# Nanobody edits at the interface with a DUF3540 domain-containing protein

## The target and its site

The target was a DUF3540 domain-containing protein from Myxococcota, possibly represented here by a single domain. The binder was a 118-residue nanobody.

Target sequence: MSDSSASSEGARGAHLAWAKGGTAELVSLADDAIVLRSTTPAPPGARLEATFEGRAVKIKSHGTHKEADGSFTLKGRLVDANRELRDALARVAQGVG

Starting nanobody: QVQLVESGGGLVQAGGSLRLSCVVSGSISDGYAFGWYRQAPGKQRELVAAIDDDGDKYYVDSVKGRFTISKDNAKKTVYLQMNSLKPEDTADYFCNLHQFDEGYTSVWGQGTQVTVSS

A model of the two together, with the target as the first chain:
């Protein structure tokens, strides 16, 4: 009868795992414009690879801003995302909010 | 080995214009981005504008509409046109190259000083 759903109320883990290490949480997605809260920075123009729920994700960085807690807000654009990946990310972004 | 040399800095009155140039020597592989960064005394270096090998341009909000980044591949030169300059734009300006293939590298120029007087 243990119910663990209460430990994650309102939040569905929208975690991306960077290929080079570290993670990011999805903040928003509008069309191809993606905003992430990342454990690592990325310069503008960097082509980033990640995994989201077993799917490959490619992002071109538009740069990061360091936050007071040491994390980074990364703005970027999805690259070569198919419809299934876009829908999966969009569903989770709406659920995060 | 890639080297970057900036020029075009100087003293200018508020409202004036300057064009910075960054001449690139050496070979550049596919998968790169150039950036202009600036650093005021006592502050961390911050991005101003960037342009990548696809021609996509990126600007921080404080310079949008006033600064324009461009590149001339034939001359191997990256430009930053700075219009409507403000005293807050006073800083050392640095050209940067990131190369994303053949073992990630980041190259910096020595910088060029821009001083905007009121």
């Amino acid at each position: 009868m243990s119910d663990s759903s209460a430990s994650s109320e309102g939040a569905r883990g929208a975690h991306l795992a960077w290929a080079k290490g570290g993670t990011a949480e999805l903040v928003s997605l509008a069309d191809d414009a993606i905003v992430l809260r990342s454990t690592t920075p990325a310069p503008p123009g960097a082509r980033l690879e990640a995994t989201f729920e077993g799917r490959a994700v490619k992002i071109k960085s538009h740069g990061t801003h360091k936050e007071a807690d040491g994390s980074f807000t990364l703005k970027g654009r999805l690259v070569d995302a198919n419809r299934e990946l876009r829908d999966a990310l969009a569903r989770v972004a709406q659920g995060v909010g | 080995q890639v080297q970057l040399v900036e020029s075009g800095g100087g003293l200018v009155q508020a409202g004036g214009s300057l064009r910075l140039s960054c001449v690139v020597s050496g070979s550049i592989s596919d998968g790169y981005a150039f950036g202009w960064y600036r650093q005021a005394p006592g502050k961390q270096r911050e991005l101003v504008a960037a342009i990548d090998d696809d021609g996509d341009k990126y600007y921080v909000d404080s310079v949008k509409g006033r600064f324009t980044i461009s590149k001339d591949n034939a001359k191997k030169t990256v430009y930053l046109q700075m219009n409507s300059l403000k005293p807050e734009d006073t800083a050392d300006y640095f050209c940067n190259l990131h190369q994303f293939d053949e073992g990630y590298t980041s190259v910096w120029g020595q910088g060029t000083q821009v001083t905007v007087s009121s």

Residues are numbered sequentially along each chain, without an antibody numbering scheme. The site included a loop, Pro41-Ala42-Pro43-Pro44, running into the strand residues Gly45, Ala46, Arg47 and Leu48. Further strand positions (Lys60, His62, His65, Lys66, Lys75 and Arg77) and the loop residue Lys20 completed a surface that was partly nonpolar and partly basic.

All structures, and all judgments of whether binding rose, fell or held, came from computation and not from measurement. Each design was built on and compared with the best one so far, termed the incumbent. Edits always refer to the nanobody.

## CDR2 and the basic residues

Design 1 carried p.Asp54Glu, at a CDR2 aspartate that formed salt bridges with the target's Arg47 and Lys60. Predicted binding was about equivalent to that of the starting design, which remained the incumbent. Glutamate kept both bridges, suggesting that this position could accommodate an extra methylene when the charge was preserved.

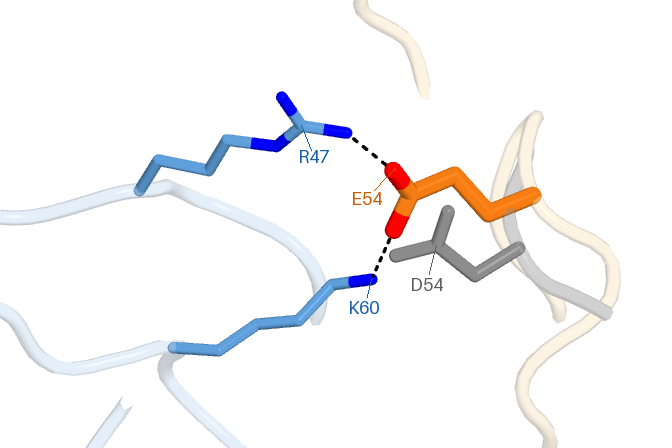
The p.Asp54Glu edit beside target Arg47 and Lys60, with the old side chain in gray, the new one in orange and target residues in blue. Throughout, dashed lines are the polar contacts of just the one model drawn; only those that persist from model to model count as bonds in the text.

Design 2 introduced p.Tyr58Arg, replacing a CDR2 ring that rested against target Pro44 and His62. The modeled complex appeared far less stable than the incumbent, and the edit was dropped. No reliable binding arrangement emerged. Losing the ring while adding positive charge near target Lys60 was a plausible cause.

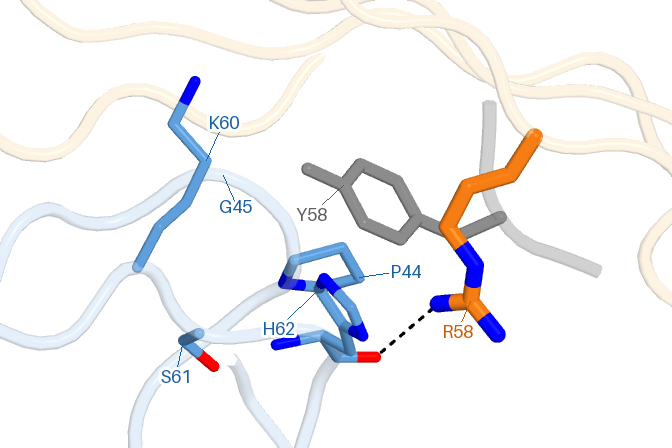
The p.Tyr58Arg edit with target Pro44, Lys60 and His62.

Design 3 altered the same tyrosine, the partner of target Pro44 and His62, by p.Tyr58Lys. The predicted grip was greatly loosened, and tyrosine was retained. The nanobody again could not be placed with confidence. Both results were consistent with a flexible cation being a poor substitute for an aromatic ring on this basic surface.

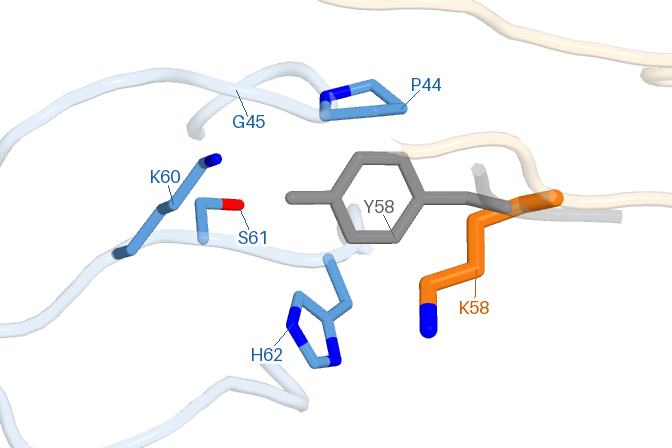
The p.Tyr58Lys edit with target Pro44, Lys60 and His62.

In design 4, p.Asp52Glu lengthened the CDR2 acid that paired with target Lys60. Modeling suggested much looser binding than the incumbent's, so the edit was discarded. The docking geometry was uncertain. Because the charge was unchanged, position 52 probably had less room for a longer side chain than position 54.

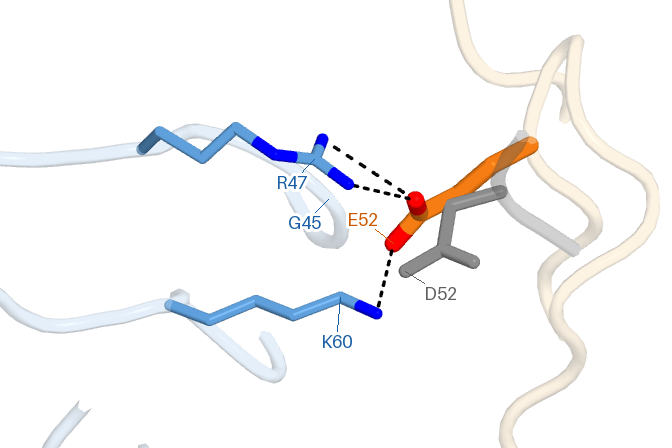
The p.Asp52Glu edit with target Gly45, Arg47 and Lys60.

## CDR3, CDR1 and the strand after the proline loop

Design 5 carried p.Phe100Ala, at a CDR3 residue that lay against target Gly45 and Ala46. The predicted complex seemed more loosely bound and was set aside. Alanine made no consistent contact with the target, presumably because a methyl group could not reach the surface that the ring had covered.

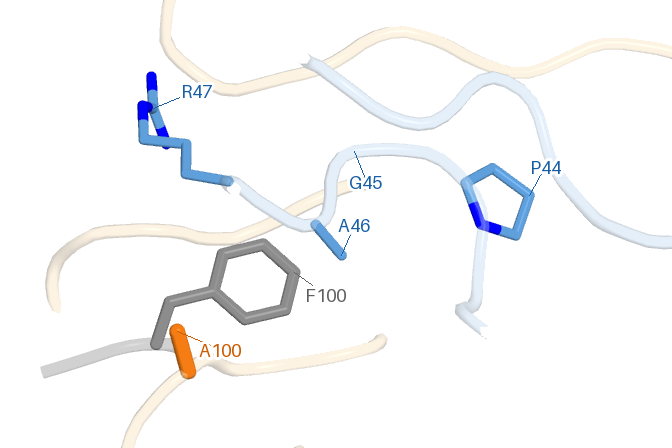
The p.Phe100Ala edit with target Pro44, Gly45, Ala46 and Arg47.

Design 6 introduced p.Gly31Gln in CDR1, where glycine only grazed target Arg47. Predicted binding was stronger, and this design became the incumbent. Glutamine packed against Arg47, and that added contact probably explained the gain. Elsewhere, the nanobody's His98 picked up a contact with target Pro44, while its Tyr58 lost one.

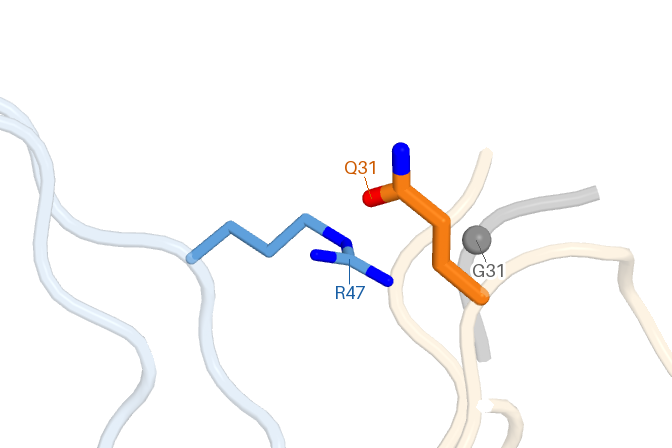
The p.Gly31Gln edit with target Arg47.

## The acidic cluster and the CDR3 contact patch

Design 7 combined p.Asp54Phe + p.Phe100Ile. In the incumbent, Asp54 bridged target Arg47 and Lys60, and Phe100 covered target Pro43, Gly45 and Ala46. The modeled complex appeared far less stable, and neither edit was kept. No dependable structure of the pair was obtained. Removing a doubly paired acid was probably costly, but its effect could not be separated from that of the branched isoleucine.

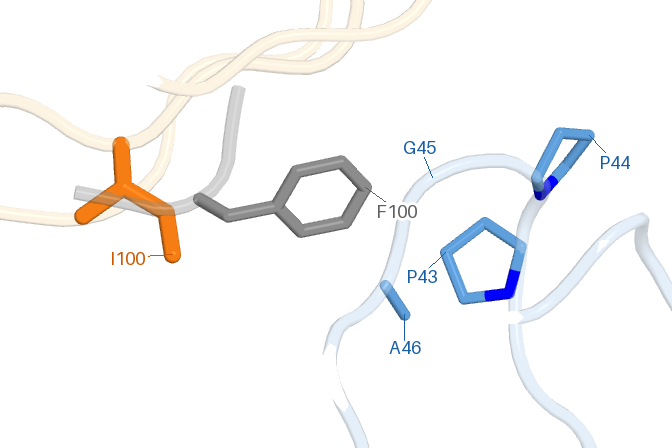
The p.Phe100Ile edit, overlaid on the incumbent's pose, with target Pro43 through Ala46.

Design 8 altered the binder by p.Asp56Ile + p.Tyr58Met + p.Phe100Val. The original residues had, respectively, formed salt bridges with target Lys60 and Arg77, touched target His62, and covered target Pro43, Gly45 and Ala46. The predicted grip was much weakened, and the incumbent stood. The binding mode was unresolved. An acid and two rings had been removed together, so no single loss could be blamed.

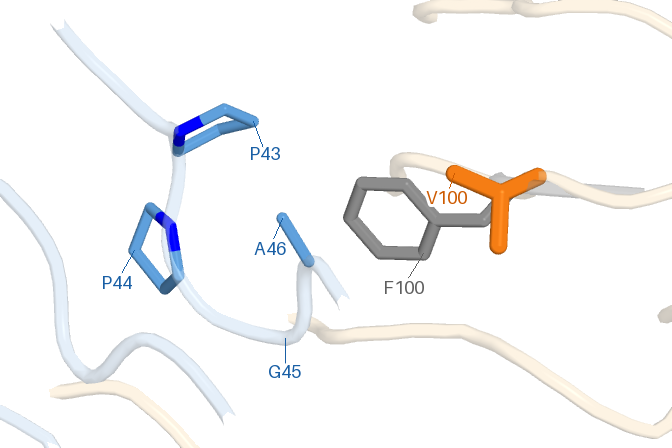
The p.Phe100Val edit, overlaid on the incumbent's pose, with target Pro43 through Ala46.

Design 9 carried p.Phe100Arg alone, replacing the ring over target Pro43, Gly45 and Ala46. The model indicated far looser binding, and the edit was rejected. Arginine found no stable partner, and two other CDR3 contacts disappeared: His98 with target Pro44, and Tyr104 with target Pro43. A cation was probably ill suited to a nonpolar patch bordered by target Arg47.

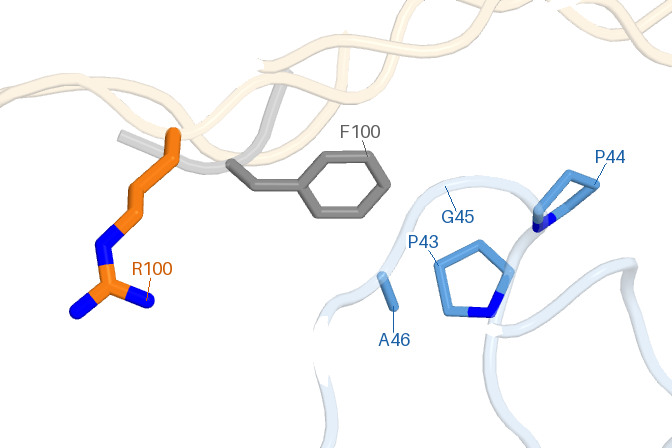
The p.Phe100Arg edit with target Pro43 through Ala46.

Design 10 paired p.Asp52Glu + p.Tyr58Ile, at the residues that bridged target Lys60 and touched target His62, respectively. The predicted complex seemed far more loosely bound and was not carried forward. Glu52 kept the Lys60 bridge, packed against that lysine and target Gly45, and hydrogen-bonded to the Gly45 backbone. Ile58 still reached target His62, but the nanobody's Asp54 lost its bridge to target Arg47. The longer acid may have disturbed its neighbors, although the local contacts did little to explain so large a decline.

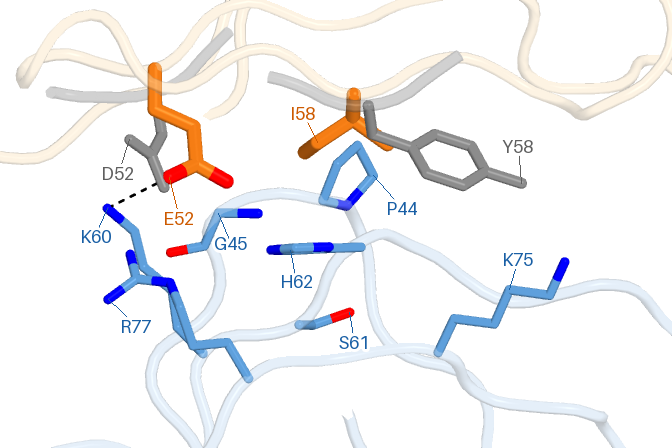
The p.Asp52Glu + p.Tyr58Ile edits with target Pro44, Gly45, Lys60 and His62.

Design 11 introduced p.Phe100Gln at the position covering target Pro43, Gly45 and Ala46. Predicted binding was weaker than the incumbent's, and phenylalanine stayed. Glutamine lay against target Ala46 and Arg47 and hydrogen-bonded to the Arg47 backbone. As with arginine, His98 lost target Pro44 and Tyr104 lost target Pro43. The new hydrogen bond apparently did not repay the loss of nonpolar packing on the proline loop.

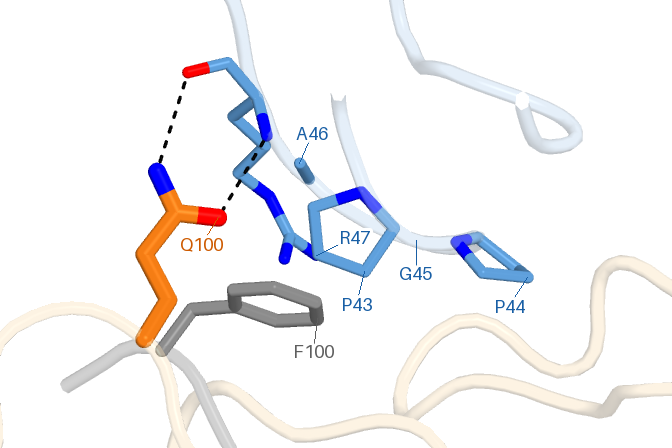
The p.Phe100Gln edit with target Pro43 through Arg47.

## Contacts around the proline loop

Design 12 carried p.His98Leu, at a CDR3 histidine that touched target Pro43 and Pro44. The modeled complex appeared much less stable than the incumbent and was abandoned. No trustworthy placement was found. Although leucine might seem a natural partner for prolines, this position may have needed a polar or planar side chain.

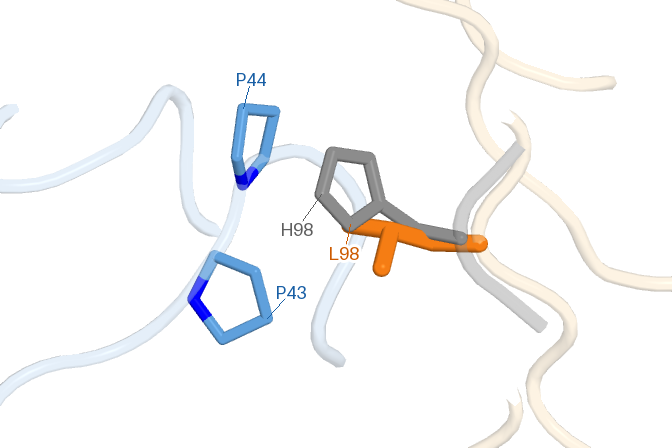
The p.His98Leu edit, overlaid on the incumbent's pose, with target Pro43 and Pro44.

Design 13 altered the binder by p.Gln31His + p.Asp56Asn + p.Phe100Ser. Gln31 had rested on target Arg47, Asp56 had paired with target Lys60 and Arg77, and Phe100 had covered target Pro43, Gly45 and Ala46. The predicted grip was sharply loosened, and all three edits were dropped. The model did not settle on a clear orientation. Neutralizing the acid and shrinking the hydrophobic residue could each have contributed, and the role of the histidine was unknown.

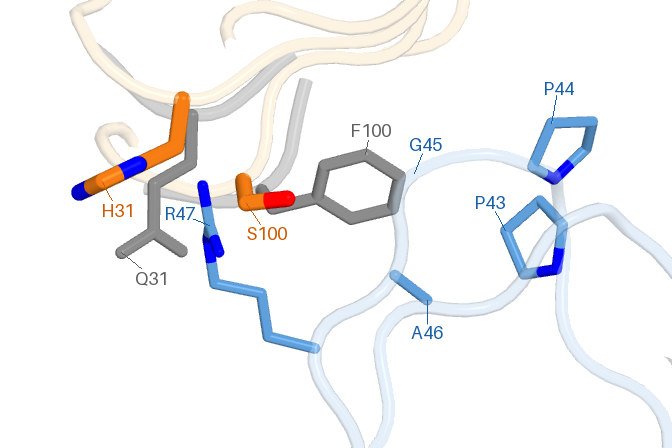
The p.Gln31His + p.Phe100Ser edits, overlaid on the incumbent's pose, with target Pro43 through Arg47.

Design 14 combined p.Asp52Glu + p.Phe100Pro, changing a partner of target Lys60 and the ring over target Pro43, Gly45 and Ala46. Modeling pointed to far looser binding, leaving the incumbent unchanged. The interface could not be defined reliably. Proline might have distorted CDR3, but the glutamate had already been very unfavorable by itself.

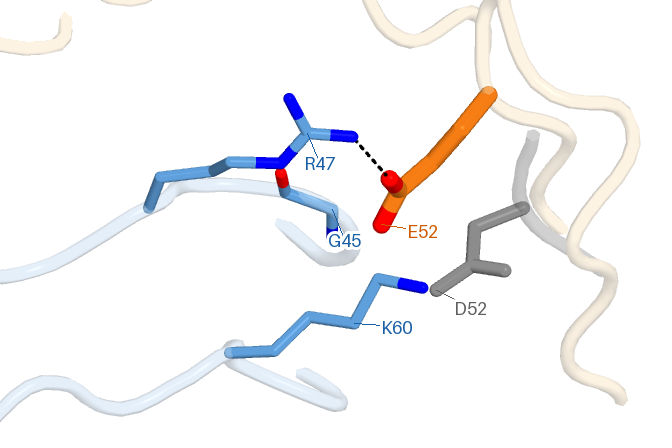
The p.Asp52Glu edit with target Gly45, Arg47 and Lys60.

Design 15 carried two CDR1 edits, p.Gln31Phe + p.Ala33Gly, at residues that touched target Arg47 and Pro44, respectively. The predicted complex seemed much more loosely bound and was discarded. Neither new residue held a lasting contact, and the nanobody shifted on the target. Its Tyr58 gained target Pro44 and Gly45, while His98 lost Pro44 and Phe100 lost Pro43. The two CDR1 contacts may together have helped to position the binder.

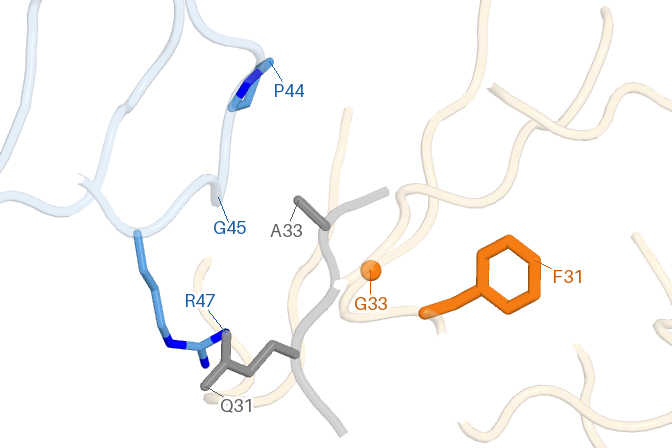
The p.Gln31Phe + p.Ala33Gly edits with target Pro44, Gly45 and Arg47.

Design 16 combined p.Ala33Ser + p.Phe100Leu + p.Tyr104Trp. Ala33 had touched target Pro44, Phe100 had covered target Pro43, Gly45 and Ala46, and Tyr104 had rested on target Pro43. Predicted binding was stronger, and the design became the incumbent with all three edits. Ser33 hydrogen-bonded to the Pro44 backbone, and Leu100 preserved the phenylalanine's contacts. Trp104 spread across target Ala42, Pro43, Ala46 and Leu48. The broader nonpolar coverage and the new hydrogen bond were both plausible sources of the gain, but no edit was tested alone.

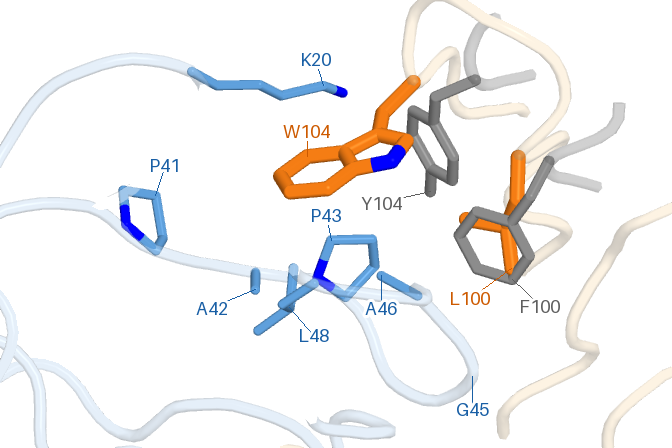
The p.Phe100Leu + p.Tyr104Trp edits with target Ala42, Pro43, Gly45, Ala46 and Leu48.

## The surface around target His62

Design 17 introduced p.Ala50Leu, enlarging a CDR2 residue that sat against target Pro44. The modeled complex appeared less stable than the incumbent, and alanine was retained. Leucine touched target His62 as well as Pro44, but Gln31 lost its packing on target Arg47 and Ser33 lost its hydrogen bond to the Pro44 backbone. The extra bulk probably eased CDR1 away from the target.

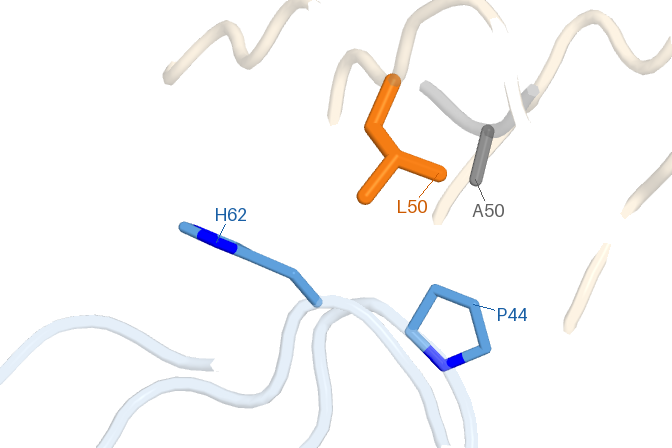
The p.Ala50Leu edit with target Pro44 and His62.

Design 18 altered the binder by p.Asp56Glu + p.His98Asn. Asp56 had bridged target Lys60 and Arg77, and His98 had touched target Pro43 in this incumbent. The predicted grip was tightened, and both edits were adopted. Glu56 kept both bridges and added a hydrogen bond to target His62, while Asn98 maintained the Pro43 contact. Ser33 also gained packing on target Pro44, and the nanobody's framework Gln44 hydrogen-bonded to the backbone of target Lys66. The glutamate's longer reach may have helped, although the two edits were not separated.

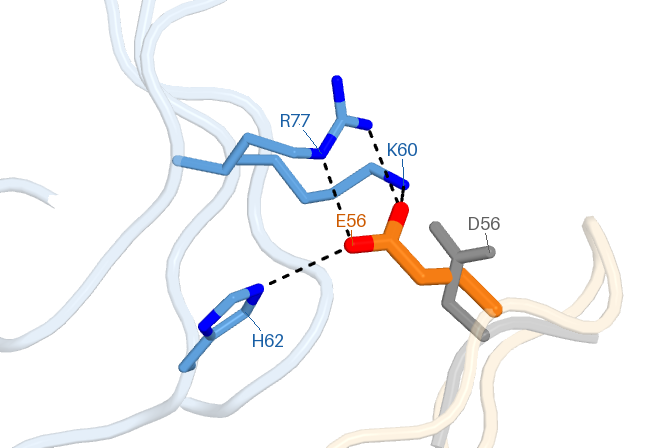
The p.Asp56Glu edit with target Lys60, His62 and Arg77.

## The resulting complex

Design 18 was the best overall, with a confidently modeled interface and far stronger predicted binding than the starting nanobody. It carried p.Gly31Gln + p.Ala33Ser + p.Asp56Glu + p.His98Asn + p.Phe100Leu + p.Tyr104Trp.

Final nanobody: QVQLVESGGGLVQAGGSLRLSCVVSGSISDQYSFGWYRQAPGKQRELVAAIDDDGEKYYVDSVKGRFTISKDNAKKTVYLQMNSLKPEDTADYFCNLNQLDEGWTSVWGQGTQVTVSS

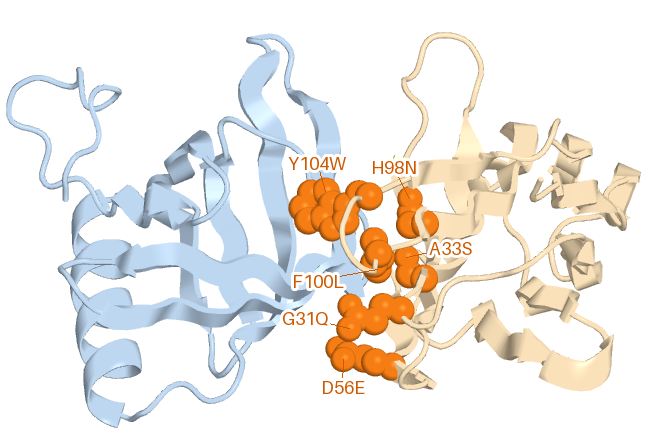
The whole final complex, with the target in pale blue, the nanobody in pale orange and side chains that differ from the start as orange spheres.

## What the predictions favored

The predictions favored an acidic CDR2 facing the target's Arg47, Lys60 and Arg77. Nanobody position 52 was best left as aspartate, whereas position 54 accepted either acid and the best design had glutamate at 56. Asp53, which paired with target Arg47, was never varied. Glutamine at nanobody position 31 added favorable packing on the same arginine, and none of the designs that replaced Tyr58, beside target His62, matched their incumbent.

Over the target's Ala42 to Ala46 stretch and Leu48, the models favored substantial hydrophobic side chains from CDR3: phenylalanine or leucine at 100, and tryptophan at 104 in the best combination. Around the target's prolines, the best design had serine at 33, alanine at 50, a polar asparagine at 98 and the unvaried framework Leu47.

The predictions argued against positive charge at nanobody positions 58 and 100, a longer acid at 52, leucine at 50 or 98, and a tiny or polar residue at 100. Designs that removed a CDR2 charge also fared poorly, though always alongside other edits. Added contacts tended to accompany stronger predicted binding when the surrounding salt bridges and proline-loop packing were largely preserved.